The starting design is a nanobody modelled against HMPREF1052_1112, a UPF0250 protein from Pasteurellaceae.

Target sequence: MATEQDFEKLKEVMEFPAKMTFKVAGINREGLAADLVAVVQQYLKGDYTPRETKSSKGTYNSVSIDIVAENFDQVETLYKELAKVDGVKLVI

Starting nanobody: QVQLVETGGGLVQPGGSLRLSCTASGFTINGAYMTWYRQAPGKQRELVAVIGPDDSYTNYTDSVRGRFTISRDNTKNMVYLQMNSLKPEDTAVYYCNVALSGSWGQGTQVTVSS

Numbering runs sequentially along each chain, without an antibody scheme. All structures and binding outcomes here are computed predictions, not measurements.

The nanobody's CDR1 hydrogen-bonds to target strand residues T21 and K23, while CDR2 lies against target V13, M14 and E15. In CDR3, L100 nestles among target helix residues F7, L10, F72, V75 and Y79, and framework R45 forms a salt bridge with target D6. Each variant mutates the baseline, the best design so far.

## Variant 1: CDR2 and CDR3

Does Y57F + V98I raise, lower or preserve binding?

Prediction: Raises it. Binder F57 still rests on target M14 and E15, giving up tyrosine's hydrogen bond to the V13 backbone. The larger I98 stays against target I92. Better nonpolar packing may outweigh the lost bond, though neither mutation is tested alone. Both enter the baseline.

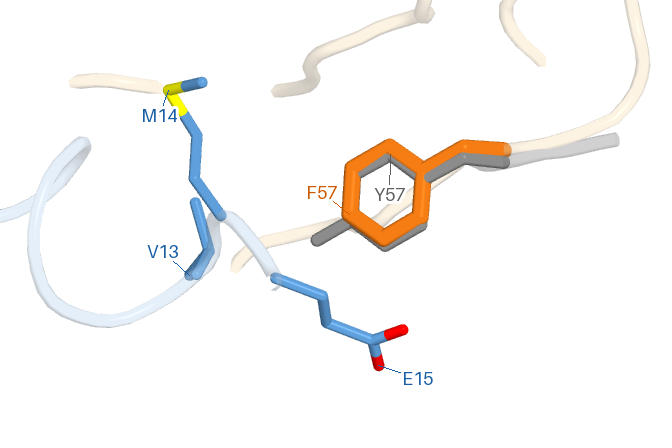
Y57F beside target V13, M14 and E15, with the old side chain gray, the new one orange and target residues blue. Here and below, any dashes link polar atoms that lie close in one sampled model; some don't hold up in repeat predictions, and the text doesn't count them.

## Variant 2: CDR1

What is the expected binding outcome of A32L?

Prediction: Probably improved binding. Alanine makes no steady contact, whereas leucine reaches target K23. Lysine's long hydrocarbon stem offers a nonpolar surface, which plausibly explains the gain. L32 is carried forward.

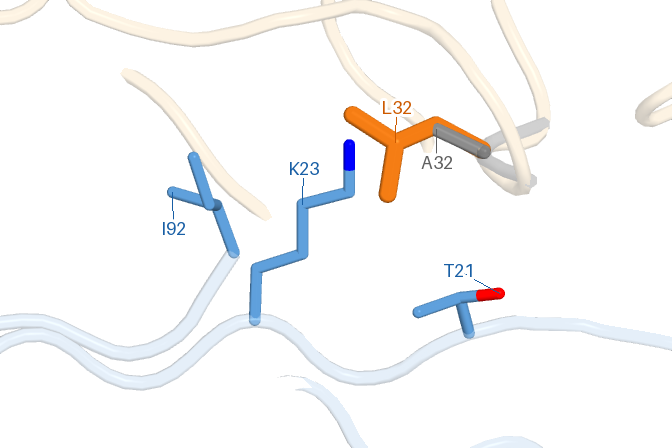
A32L with target T21, K23 and I92.

## Variant 3: CDR3

Is S101G a good or bad idea for binding?

Prediction: Neither, really; modelled binding holds steady. Serine leans on target I92, while glycine only grazes V91 and I92. Other contacts shift both ways, suggesting the serine contributes little. The baseline stands.

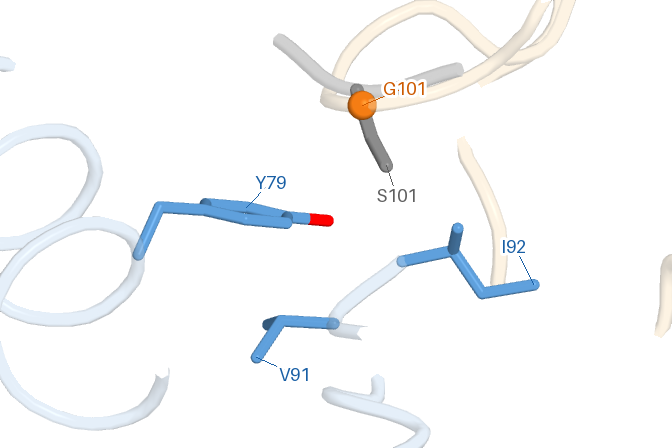
S101G with target Y79, V91 and I92.

## Variant 4: All three CDRs

Does Y33W + D55N + L100M raise, lower or preserve binding?

Prediction: Raises it. Binder W33 keeps tyrosine's contacts with target M14, A18 and M20, adding a hydrogen bond to the K19 backbone. Flexible M100 lies against target F7, F72, V75, E76 and Y79 but leaves L10. Position 55 makes no steady contact either way. The new bond may help, but credit cannot be divided. All three are kept.

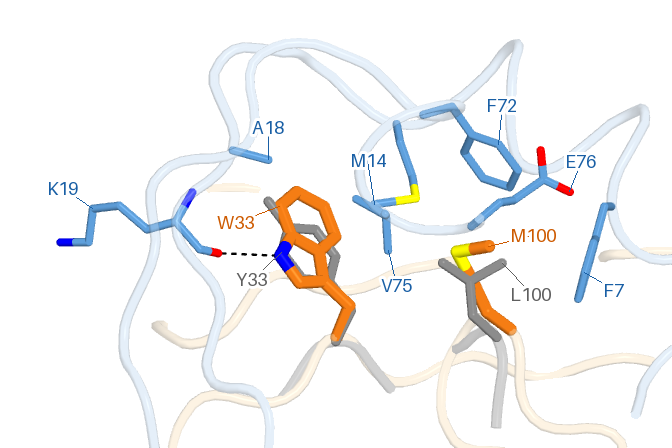
L100M and Y33W with target F7, M14, A18, K19, F72, V75 and E76.

## Variant 5: CDR1 and CDR2

What is the expected binding outcome of F27R + G31K + N59T?

Prediction: Probably much weaker binding, with no reliable pose. In the baseline, F27 covers target I92, G31 bonds backbone to backbone with T21, and N59 hydrogen-bonds to the V13 backbone. Long, charged side chains may disrupt the first two, and shorter threonine may miss the third. None is kept.

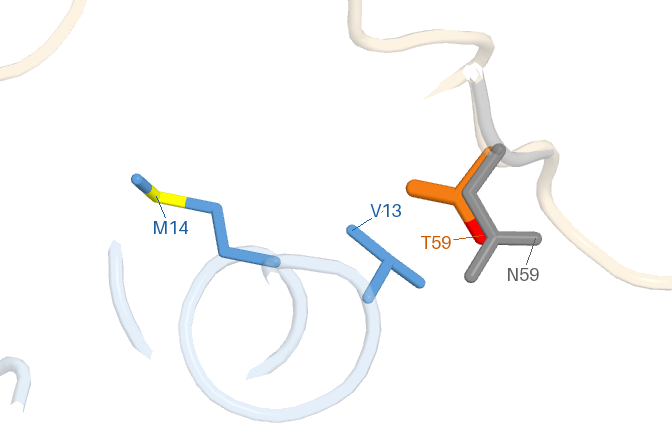
N59T, laid onto the earlier design's pose, with target V13 and M14.

## Variant 6: CDR1 and CDR3

Is G31N + I98T + S101E a good or bad idea for binding?

Prediction: Bad idea; predicted binding drops sharply, and the pose is uncertain. Asparagine may crowd the backbone pairing with target T21, while threonine offers target I92 less nonpolar surface. Glutamate replaces a serine that now has no steady contact. The baseline stays.

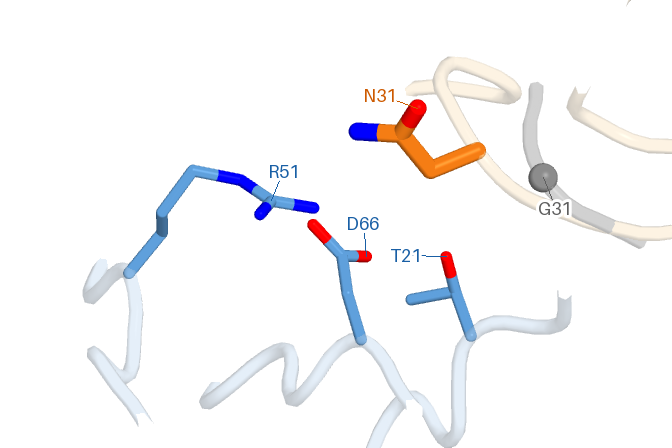
G31N with target T21, R51 and D66.

## Variant 7: CDR1

Does L32W raise, lower or preserve binding?

Prediction: Lowers it greatly, leaving no trustworthy pose. Leucine fits against target K23, and tryptophan's rigid double ring is probably too bulky there. L32 remains.

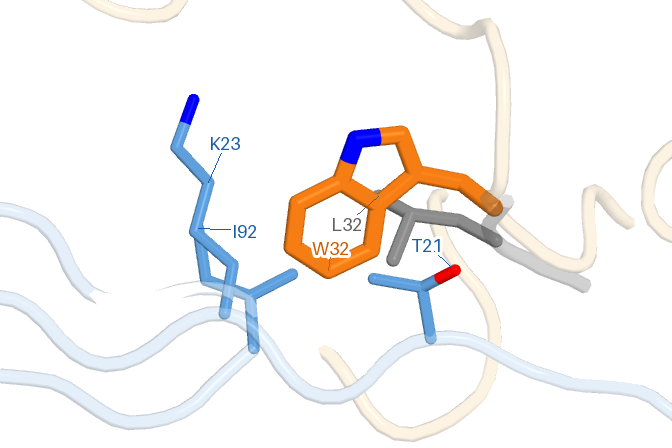
L32W with target T21, K23 and I92.

## Variant 8: CDR2

What is the expected binding outcome of P53Q?

Prediction: Probably unchanged binding. Proline only brushes target K19, while the longer glutamine settles against it. The added contact apparently earns little, so P53 stays.

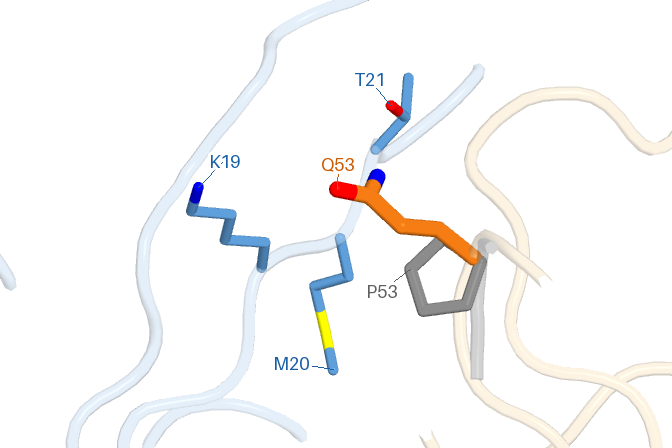
P53Q with target K19, M20 and T21.

## Variant 9: CDR2 and CDR3

Is V50A + D54Y + G102R a good or bad idea for binding?

Prediction: Bad idea; modelled affinity falls steeply. Alanine gives up most of valine's packing on target L10 and V13. Binder Y54 gains contact with target K19 and a hydrogen bond to T21, and R102 reaches T3 and F7. However, binder T28, N30 and L32 lose contacts with target K23, which may cost more than the additions return. All three are dropped.

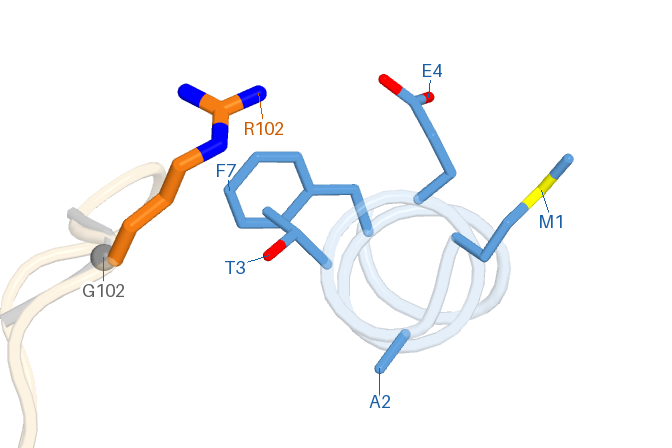
G102R with target M1, A2, T3, E4 and F7.

## Variant 10: CDR1 and CDR3

Does I29L + S101R + G102S raise, lower or preserve binding?

Prediction: Raises it. Like isoleucine, L29 only skims target K23. R101 grazes target F7, and S102 loses glycine's faint touch on M1 and A2. Binder V2 gains contact with target I92, but these small shifts do not clearly explain the result. All three join the baseline.

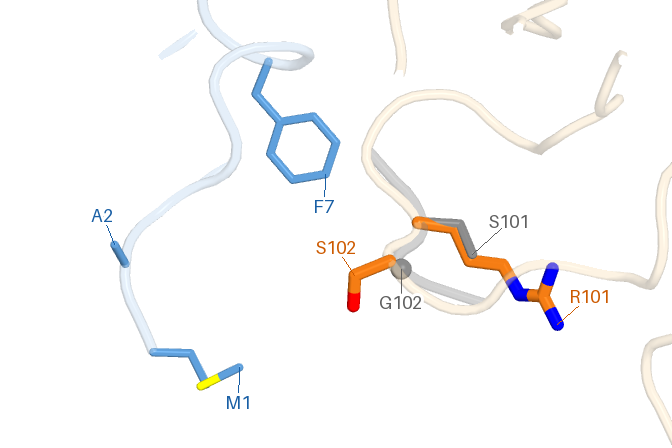
G102S and S101R with target M1, A2 and F7.

## Variant 11: All three CDRs

What is the expected binding outcome of L32A + F57Y + M100L?

Prediction: Probably much diminished binding. These reversions restore Y57's hydrogen bond to target V13, but A32 loses K23, and L100 gains F7 while leaving E76 and Y79. The earlier single mutation at 32 suggests that losing leucine accounts for part of the drop. The baseline holds.

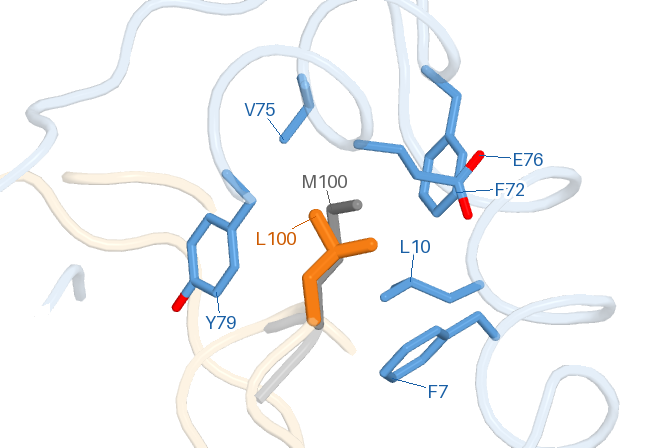
M100L with target F7, L10, F72, V75, E76 and Y79.

## Variant 12: CDR1

Is G31A + L32Q a good or bad idea for binding?

Prediction: Bad idea; expected binding falls a long way. Alanine touches target T21 but lacks glycine's backbone bond, and polar Q32 makes only glancing contacts. Binder T28 also loses its hydrogen bonds to target K23, suggesting that the loop is pushed off the strand. Neither is kept.

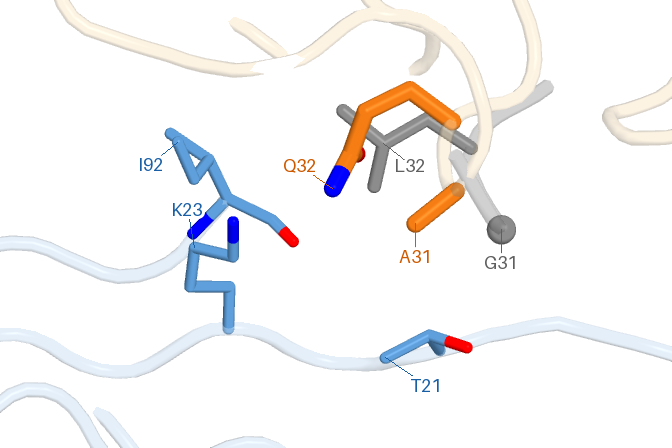
L32Q and G31A with target T21, K23 and I92.

## Variant 13: CDR2 and CDR3

Does F57M + A99P raise, lower or preserve binding?

Prediction: Lowers it greatly. Methionine merely brushes target E15 and P17, where the flat ring covered M14 and E15. Proline gains packing on target L10 but may distort CDR3, since neighboring M100 loses target V75. The baseline is unchanged.

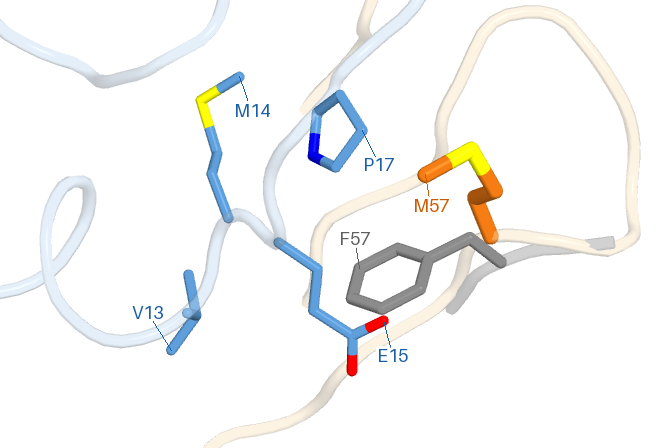
F57M with target V13, M14, E15 and P17.

## Variant 14: CDR1 and CDR2

What is the expected binding outcome of W33L + T35W + P53W?

Prediction: Probably far weaker binding, without a dependable pose. Leucine cannot supply tryptophan's side-chain bond to target K19. Binder T35 and P53 only graze target L10 and K19, respectively, yet may have no room for large rings. None is adopted.

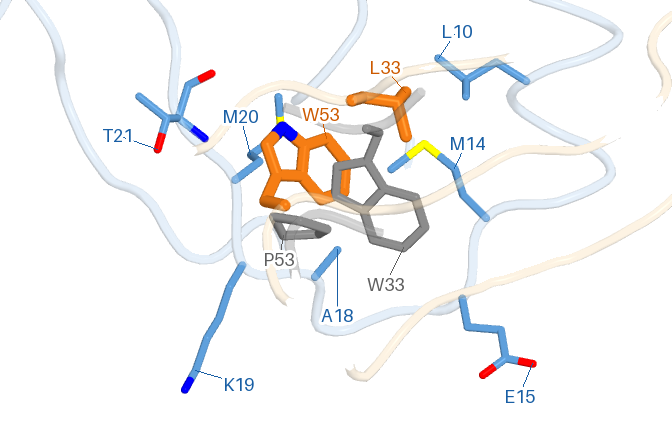
W33L and P53W with target L10, M14, E15, A18, K19, M20 and T21.

## Variant 15: All three CDRs

Is G31V + V50L + A99S a good or bad idea for binding?

Prediction: Bad idea; computed binding plunges, and no pose is convincing. Branched valine may obstruct pairing with target T21, and leucine may overfill the space against L10 and V13. Serine adds polarity near target L10 and Y79. The baseline stays.

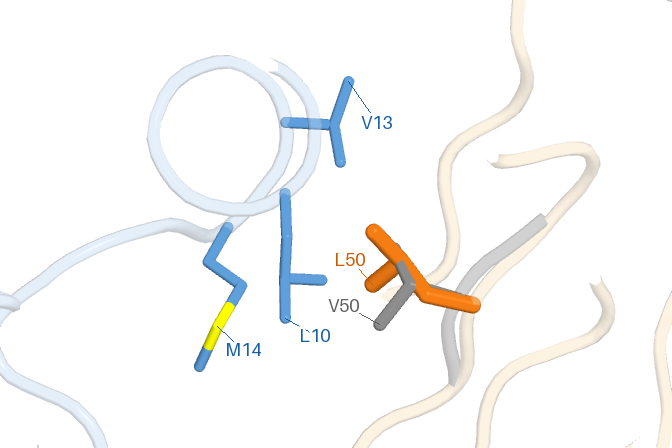
V50L, laid onto the earlier design's pose, with target L10, V13 and M14.

## Variant 16: CDR1 and CDR3

Does F27L + L29I + S102E raise, lower or preserve binding?

Prediction: Lowers it greatly. Binder L27 still meets target I92, I29 still skims K23, and E102 just reaches F7. Binder V2 loses target I92 and M100 loses V75, while other contacts form. These shifts do not readily explain so large a drop. None is kept.

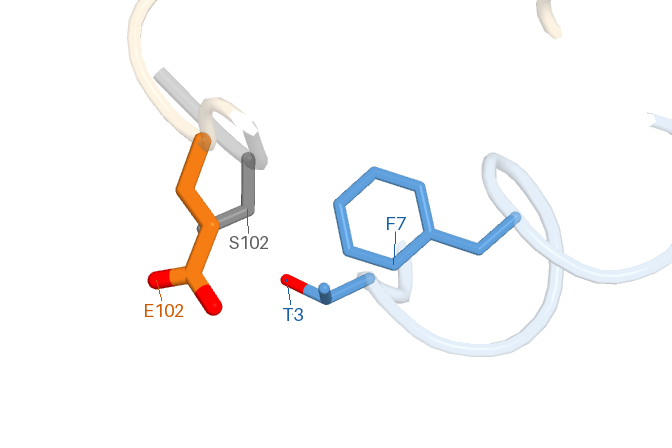
S102E with target T3 and F7.

## What this target favors

The best design is variant 10, with a confidently modelled interface and far better predicted binding than the start. It carries I29L + A32L + Y33W + D55N + Y57F + V98I + L100M + S101R + G102S.

Final nanobody: QVQLVETGGGLVQPGGSLRLSCTASGFTLNGLWMTWYRQAPGKQRELVAVIGPDNSFTNYTDSVRGRFTISRDNTKNMVYLQMNSLKPEDTAVYYCNIAMRSSWGQGTQVTVSS

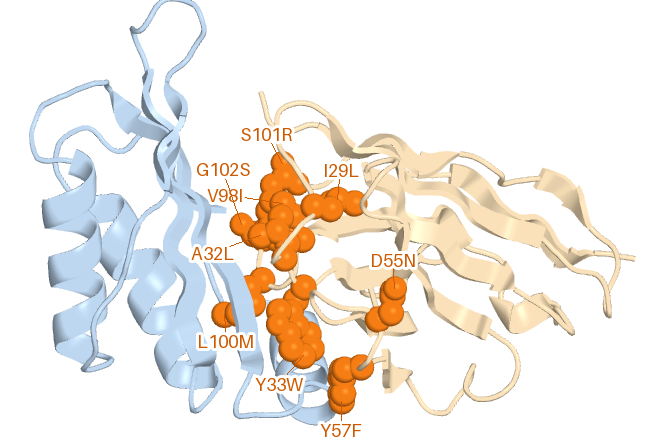
The whole final complex, with the target pale blue, the binder pale orange and side chains that differ from the start as orange spheres.

The predictions favor a CDR1 held close to the target strand, with binder T28 and N30 bonded to K23 and G31 paired with T21. Every variant replacing G31 fares far worse, though always alongside other mutations. The clearest evidence is at 32, where leucine beats both alanine and tryptophan.

With less certainty, they favor tryptophan at binder 33 over target M14, A18 and M20, phenylalanine at 57 against M14 and E15, and valine at 50 against L10 and V13. Binder F27 and I98 cover target I92, while flexible M100 suits the helix around F72, V75 and Y79. Binder N59 bonds to target V13, and the unmutated framework residues Y37, R45 and L47 hold the first helix.

The models argue against crowding positions 31 and 32, shrinking the aromatic contacts, or adding peripheral contacts at the expense of the strand's hydrogen bonds.